Q: What surface of the target does this minibinder cover?

A: A largely helical, hydrophobic patch with polar edges on Bm3R1, an HTH-type transcriptional repressor from Actinomycetes. The structures are model-generated, and all effects on binding are predicted from them, not measured.

Q: The target sequence is: MSDRVSRRRARTRERIFTEAMRLFAERGFDAVTVADITEAADIGKGTFFTHFPSKRDVFRYLGEQVVRVVLDADVGDGTAEERLRRMLDAAADWLEAHPEPARQMVKARSFNLSLDLGSENQKRFNAAVADILAAGRSSGELRDDVPLGAAALAVQCGYYACVMTWAAHPDGETLRDRLATSLDIILNGLK

The starting binder is: MSREELKRMLEKAIRILGNPALGYAAVVFILMNLDEDFDFDDLEMLQEIAKEIAEEAHRRRNQ

Co-folded model of the target and the binder:
């Protein structure tokens, strides 16, 4: 029963996102209304707002999918550096395979670092990063005089900046290379 | 923002916070949340500057 309801909810969220991205690509973000999206997705307006508080919040789905992939990539073995690199590589692989939503988010200026870091999905990502960093401190790989929460936040800020700059400049460096550089910068301060 | 201004900002943040990782994160946060004229080119330039600072610190430790 609850598994069936969860699958229906997930399919509905995906349908809303898919139709919204298609409409944004065809007409531009500003020209598309919630009503346009609900008509295309064959849902009621109340159903839309159950899933997303606003048109801009449809981009939260992008973050939801990336965080799922990132968390699934951490199998728990290796150094803190190896575990973090594996997580960031998984994010890069997924985003590079699905680049258009991030491009739409940047074009629409529909991002806010402080609000996004406060989301439940980003809190889960942060907690996973903090756990990895804590293990690295316990093993002696990482220094123990940097507050754990601040170190995890630094990893997330670097990640977020890389995704946004990559989405804004897709002809430049790959996201994988940008994230590798960001991690090297961060670890220089944590080792 | 000019490269020199951004480098000065990053160096100051590192000095105030006492850590290059924390300084880098602080400037990312400032640019993305507090700068109305925020430009993605500034974030790319920040990463380049941070990489140079990290590489220079590594060279100094190897002397």
């Amino acid at each position: 029963m609850s598994d069936r309801v969860s699958r229906r909810r997930a399919r509905t969220r995906e349908r809303i996102f898919t139709e919204a991205m298609r409409l944004f690509a065809e007409r531009g973000f500003d020209a598309v209304t919630v009503a346009d999206i609900t008509e295309a997705a064959d849902i009621g307006k109340g159903t839309f707002f159950t899933h997303f508080p606003s048109k801009r919040d449809v981009f939260r789905y992008l973050g939801e999918q990336v965080v799922r992939v990132v968390l699934d990539a951490d199998v728990g073995d290796g150094t803190a550096e190896e575990r973090l690199r594996r997580m960031l590589d998984a994010a890069a692989d997924w985003l590079e395979a699905h680049p258009e939503p991030a491009r739409q988010m940047v074009k629409a200026r529909s991002f806010n670092l402080s609000l996004d870091l406060g989301s439940e999905n980003q809190k889960r990502f942060n907690a996973a990063v903090a756990d990895i960093l804590a293990a690295g401190r316990s093993s002696g790989e990482l220094r123990d005089d940097v507050p754990l929460g601040a170190a995890a936040l630094a990893v997330q800020c670097g990640y977020y900046a890389c995704v946004m700059t990559w989405a804004a400049h897709p002809d430049g460096e790959t996201l994988r290379d940008r994230l590798a550089t960001s991690l090297d910068i961060i670890l220089n301060g944590l080792k | 923002m000019s490269r020199e201004e951004l480098k000065r900002m990053l160096e100051k943040a590192i000095r105030i916070l006492g850590n290059p990782a924390l300084g880098y994160a602080a400037v990312v946060f400032i640019l993305m949340n507090l700068d109305e004229d925020f430009d993605f080119d500034d974030l790319e330039m920040l990463q380049e500057i941070a990489k140079e600072i990290a590489e220079e610190a590594h060279r100094r430790r190897n002397q």

How do they meet?

A: Mainly through the binder's second and third helices. Here, every residue numbered up to 63 is the binder's, and every one above 100 is the target's.

Q: The first trial is A21N+D41L. Ala21 in helix 2 touches Ile186 and Leu190, and Asp41 in helix 3 hydrogen-bonds to His169. What happens?

A: It ranks far worse than the start, with no reliable binding geometry. Asparagine may be too large and polar for that greasy spot, and leucine cannot keep the hydrogen bond.

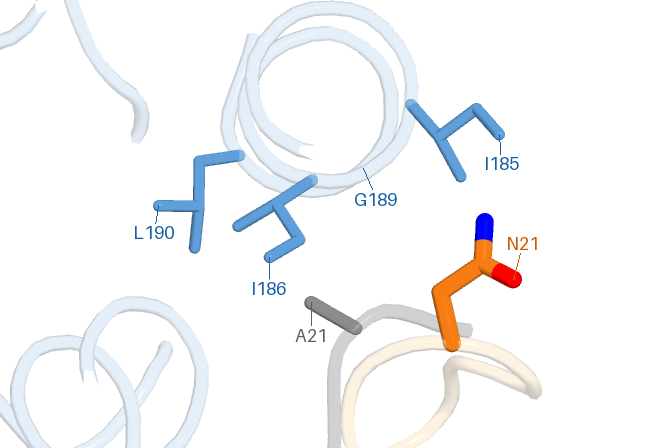
A21N, with the old side chain gray, the new one orange, and target Ile185, Ile186, Gly189 and Leu190 blue. In every panel, a dashed line is a polar contact in that particular model; a bond that most other predictions lack is treated as absent in the text.

Q: And A54S, where Ala54 in helix 3 rests against Asn188?

A: The ranking is about level, so the start remains the running best. Serine hydrogen-bonds to Asn188, but binder Arg61 loses its bond to that residue, perhaps an even trade.

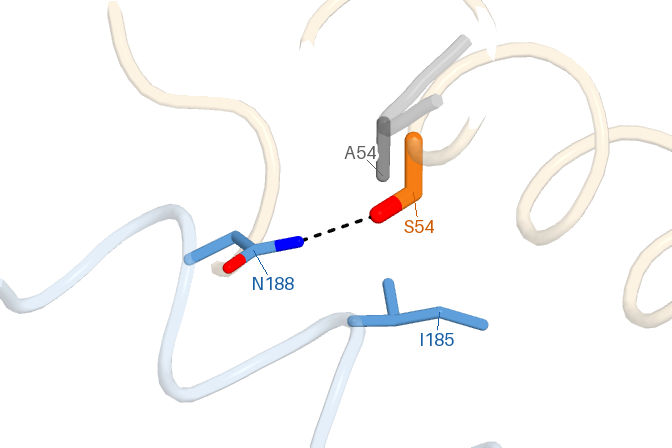
A54S beside target Ile185 and Asn188.

Q: F38M+L43V changes loop residue Phe38, on Phe111, and Leu43 in helix 3, on Thr165. How does it fare?

A: It outperforms the start in silico and becomes the running best. Both contacts persist, though binder Gln47 lets go of Arg178 and Thr181. Smaller hydrophobic groups may fit more easily, but neither swap can be credited alone.

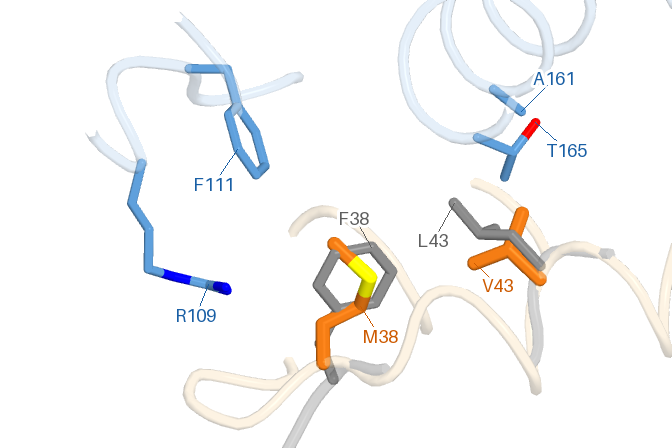
F38M+L43V with target Arg109, Phe111, Ala161 and Thr165.

Q: What about L22E+M38Q? Leu22 in helix 2 meets Val146 and Ala150, and Met38 meets Phe111.

A: That ranks far worse, and its placement is uncertain. Both swaps put polar groups against nonpolar partners, which probably cannot repay the cost of shedding water.

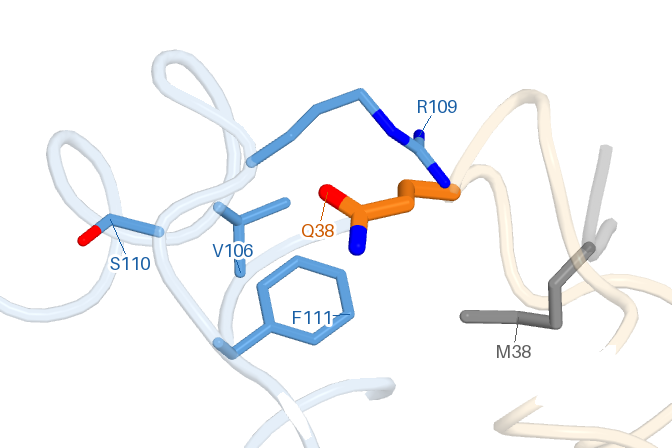
M38Q, overlaid on the earlier pose, near target Val106, Arg109 and Phe111.

Q: A21P+L22F alters the neighbours facing Ile186, Leu190, Val146 and Ala150. The result?

A: It underperforms heavily in silico, without a dependable pose. Proline could distort the start of helix 2, or phenylalanine could crowd leucine's space.

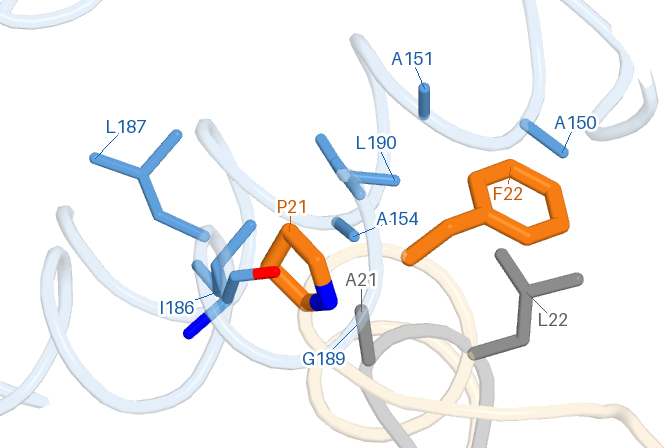
A21P+L22F, overlaid on the earlier pose, near target Ala150, Ala154, Ile186 and Leu190.

Q: In Y24F+M38L, Tyr24 in helix 2 starts against Ile185 and Ile186, and Met38 against Phe111. How does that rank?

A: Far worse, and no convincing complex emerges. The lost hydroxyl or leucine's branching may matter, but these contacts don't explain so large a drop.

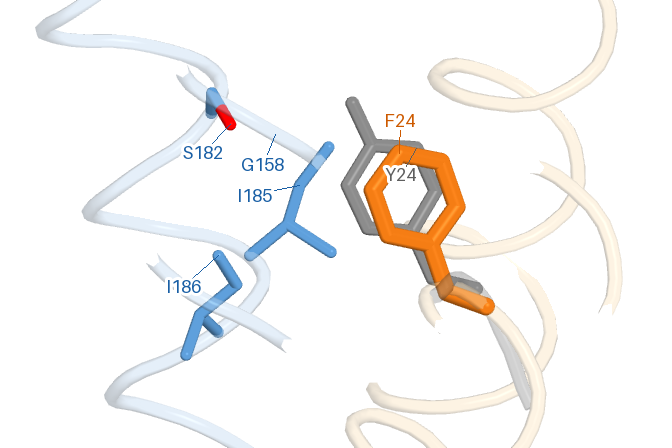
Y24F among target Gly158, Ser182, Ile185 and Ile186.

Q: And F29L alone? In the running best, Phe29 in helix 2 lies on Leu113 and Ser114.

A: It ranks worse, so Phe29 stays. Leucine touches Leu113 and Cys157, while binder Glu44 loses its packing against His169. The broader ring probably covers this patch better.

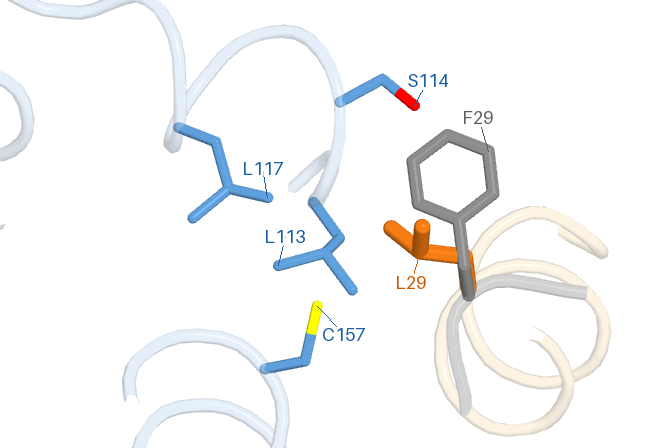
F29L with target Leu113, Ser114, Leu117 and Cys157.

Q: V28I+A54S involves Val28 in helix 2, against Cys157 and Ala161, and Ala54, against Asn188. What follows?

A: The pair ranks better, and both swaps carry forward. Ile28 keeps valine's partners, Ser54 hydrogen-bonds to Asn188, and binder Tyr24 gains a hydrogen bond to Ser182. Since A54S alone made little difference earlier, fuller packing by isoleucine is the likelier cause.

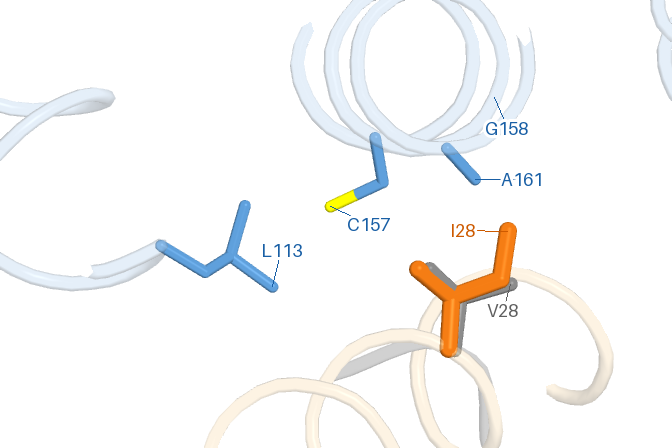
V28I near target Leu113, Cys157, Gly158 and Ala161.

Q: What of V43T+S54M, with Val43 on Thr165 and Ser54 bonded to Asn188?

A: In silico it underperforms by a wide margin and cannot be placed reliably. Threonine adds polarity at a packing position, while methionine trades a hydroxyl for bulk. Either might be responsible.

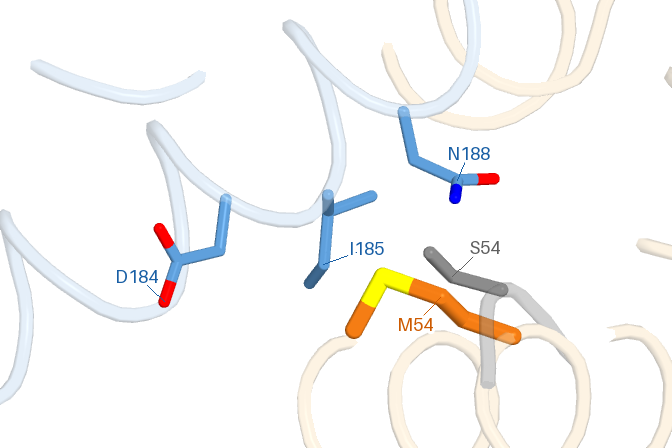
S54M beside target Asp184, Ile185 and Asn188.

Q: Next is A21N+E44L. Ala21 touches Ile186, while Glu44 in helix 3 contacts Thr165, hydrogen-bonds to His169 and forms a salt bridge with Arg178.

A: This ranks far worse, with no trustworthy arrangement. Leucine cannot supply those polar interactions, but A21N also appeared in an earlier steep drop, so the share due to E44L is unclear.

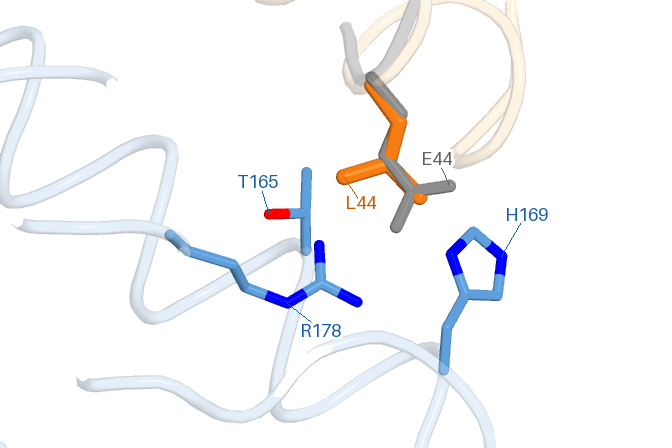
E44L, overlaid on the earlier pose, with target Thr165, His169 and Arg178.

Q: And N19H+F40P? Loop residue Asn19 hydrogen-bonds to the Gly189 backbone. Phe40 in helix 3 nestles among Val106, Phe111, Met164, Thr165 and Ala168.

A: The variant ranks far worse. His19 shifts to Arg143 and Val146, hydrogen-bonding to the arginine, and Pro40 retains only Met164 and Ala168. Binder Val43 picks up Ala161 and Met164, apparently too little to offset the missing ring and backbone bond.

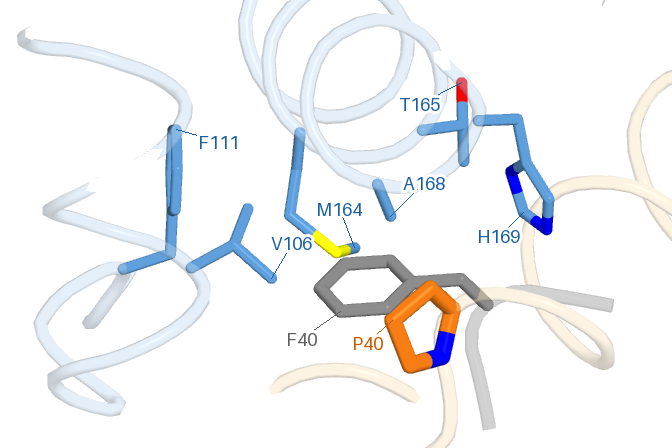
F40P among target Val106, Phe111, Met164, Thr165 and Ala168.

Q: How about I28K+E44D, with Ile28 on Cys157 and Ala161, and Glu44 reaching His169 and Arg178?

A: It underperforms sharply in silico, leaving the binding mode unresolved. Lysine would likely bury a charge, and the shorter aspartate may not reach glutamate's partners.

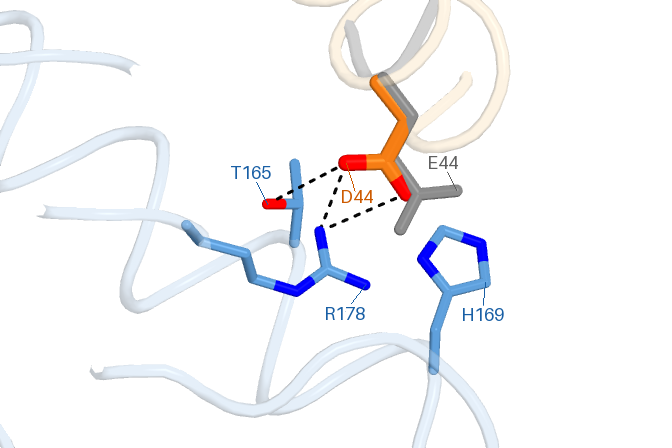
E44D with target Thr165, His169 and Arg178.

Q: M32I+M38I replaces Met32 in helix 2, touching Leu113, Tyr160, Ala161 and Met164, and Met38, touching Phe111. Where does it land?

A: It ranks worse than the running best. Ile38 still meets Phe111, but Ile32 loses Met164, which suggests that methionine's longer, flexible chain is useful there.

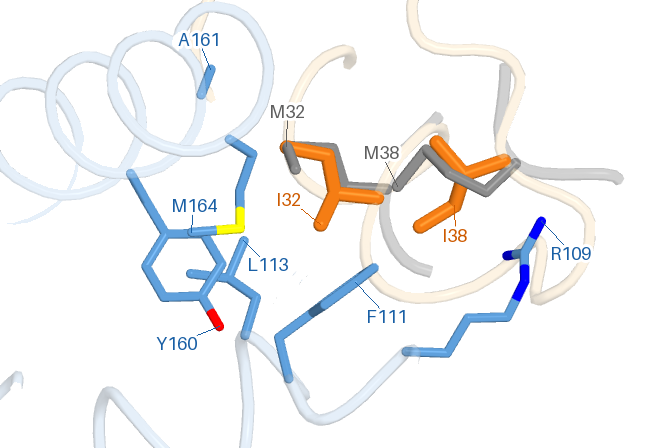
M32I+M38I near target Phe111, Leu113, Tyr160, Ala161 and Met164.

Q: What comes of A21G+Y24I? Ala21 sits against Ile186, while Tyr24 covers Ile185 and Ile186 and hydrogen-bonds to Ser182.

A: The ranking is far worse, and no clear docking position appears. Glycine removes a methyl group and may loosen the helix, while isoleucine offers neither tyrosine's ring nor its hydroxyl. Both could contribute.

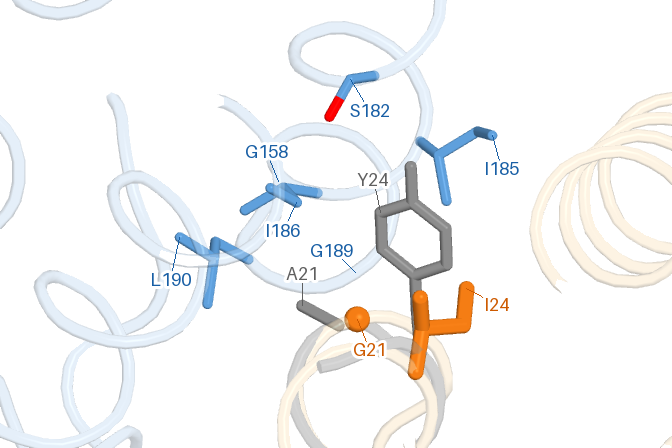
A21G+Y24I with target Gly158, Ser182, Ile185, Ile186 and Leu190.

Q: And N19L+V43I, given Asn19's bond to Gly189 and Val43's contact with Thr165?

A: That pair underperforms in silico. Leu19 touches Pro147 and loses the backbone bond, while Ile43 stays on Thr165. Binder Leu22 and Lys51 also part from Val146 and Thr181, respectively. Asparagine may help position the loop, though its effect isn't isolated.

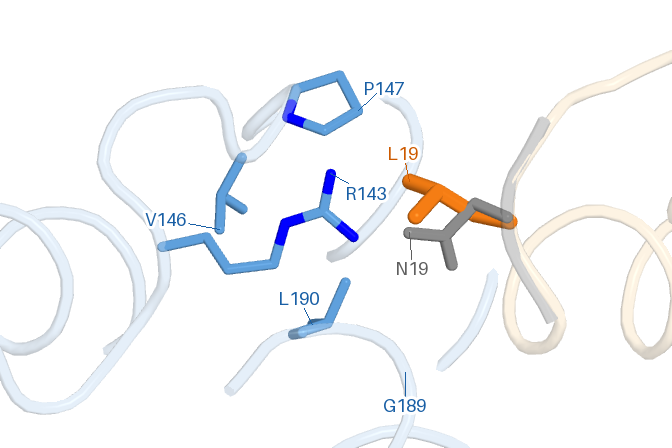
N19L near target Arg143, Val146, Pro147 and Gly189.

Q: What about H58Y, where His58 in helix 3 only grazes Asn188?

A: It outperforms the running best in silico and takes its place. Tyr58 lies against Asn188 and Lys191, while binder Tyr24 gains Gly158 and Ser54 gains Ile185. The larger ring probably extends the interface enough to outweigh the costs: Pro20 leaves Gly189, Lys51 leaves Thr181, and Arg61 approaches the like-charged Arg143.

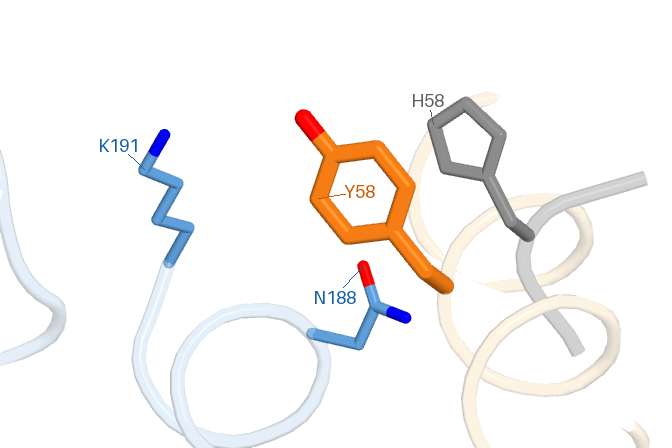
H58Y beside target Asn188 and Lys191.

Q: Which design is best overall?

A: The one carrying V28I+F38M+L43V+A54S+H58Y. It ranks far better than the start, and its interface is predicted with confidence. Its sequence is: MSREELKRMLEKAIRILGNPALGYAAVIFILMNLDEDMDFDDVEMLQEIAKEISEEAYRRRNQ

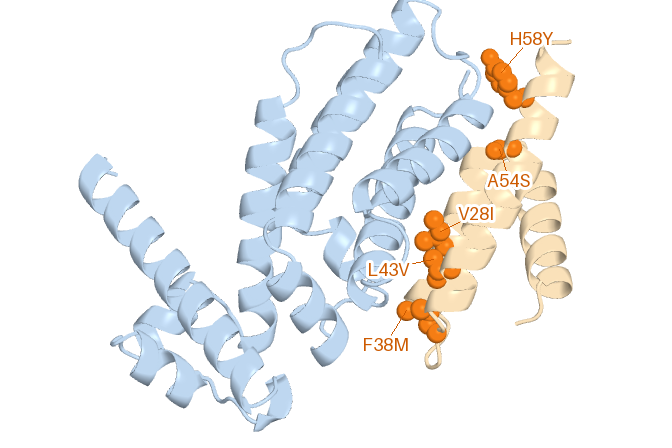
The whole final complex, with the target pale blue, the binder pale orange, and side chains that differ from the start as orange spheres.

Q: So what does this target want from a binder?

A: The predictions favor a closely fitted hydrophobic face on helix 2: small Ala21 against Ile186, Leu22 on Val146 and Ala150, Ile28 on Cys157 and Ala161, aromatic Phe29 on Leu113, and flexible Met32 reaching Met164. Beyond that helix, Met38 and Phe40 cover Phe111, Val43 meets Thr165, and Tyr58 extends the contact to Lys191.

Around that core, they favor polar groups within reach of partners: Asn19 for the Gly189 backbone, the Tyr24 hydroxyl for Ser182, Glu44 for His169 and Arg178, and a small residue such as Ser54 beside Asn188. They disfavor charge or polarity on nonpolar patches, proline or glycine at these helical contacts, and the loss of rings at positions 24, 29 and 40. Most of those lessons rest on paired swaps, so the clearest single preferences are phenylalanine over leucine at 29 and tyrosine over histidine at 58.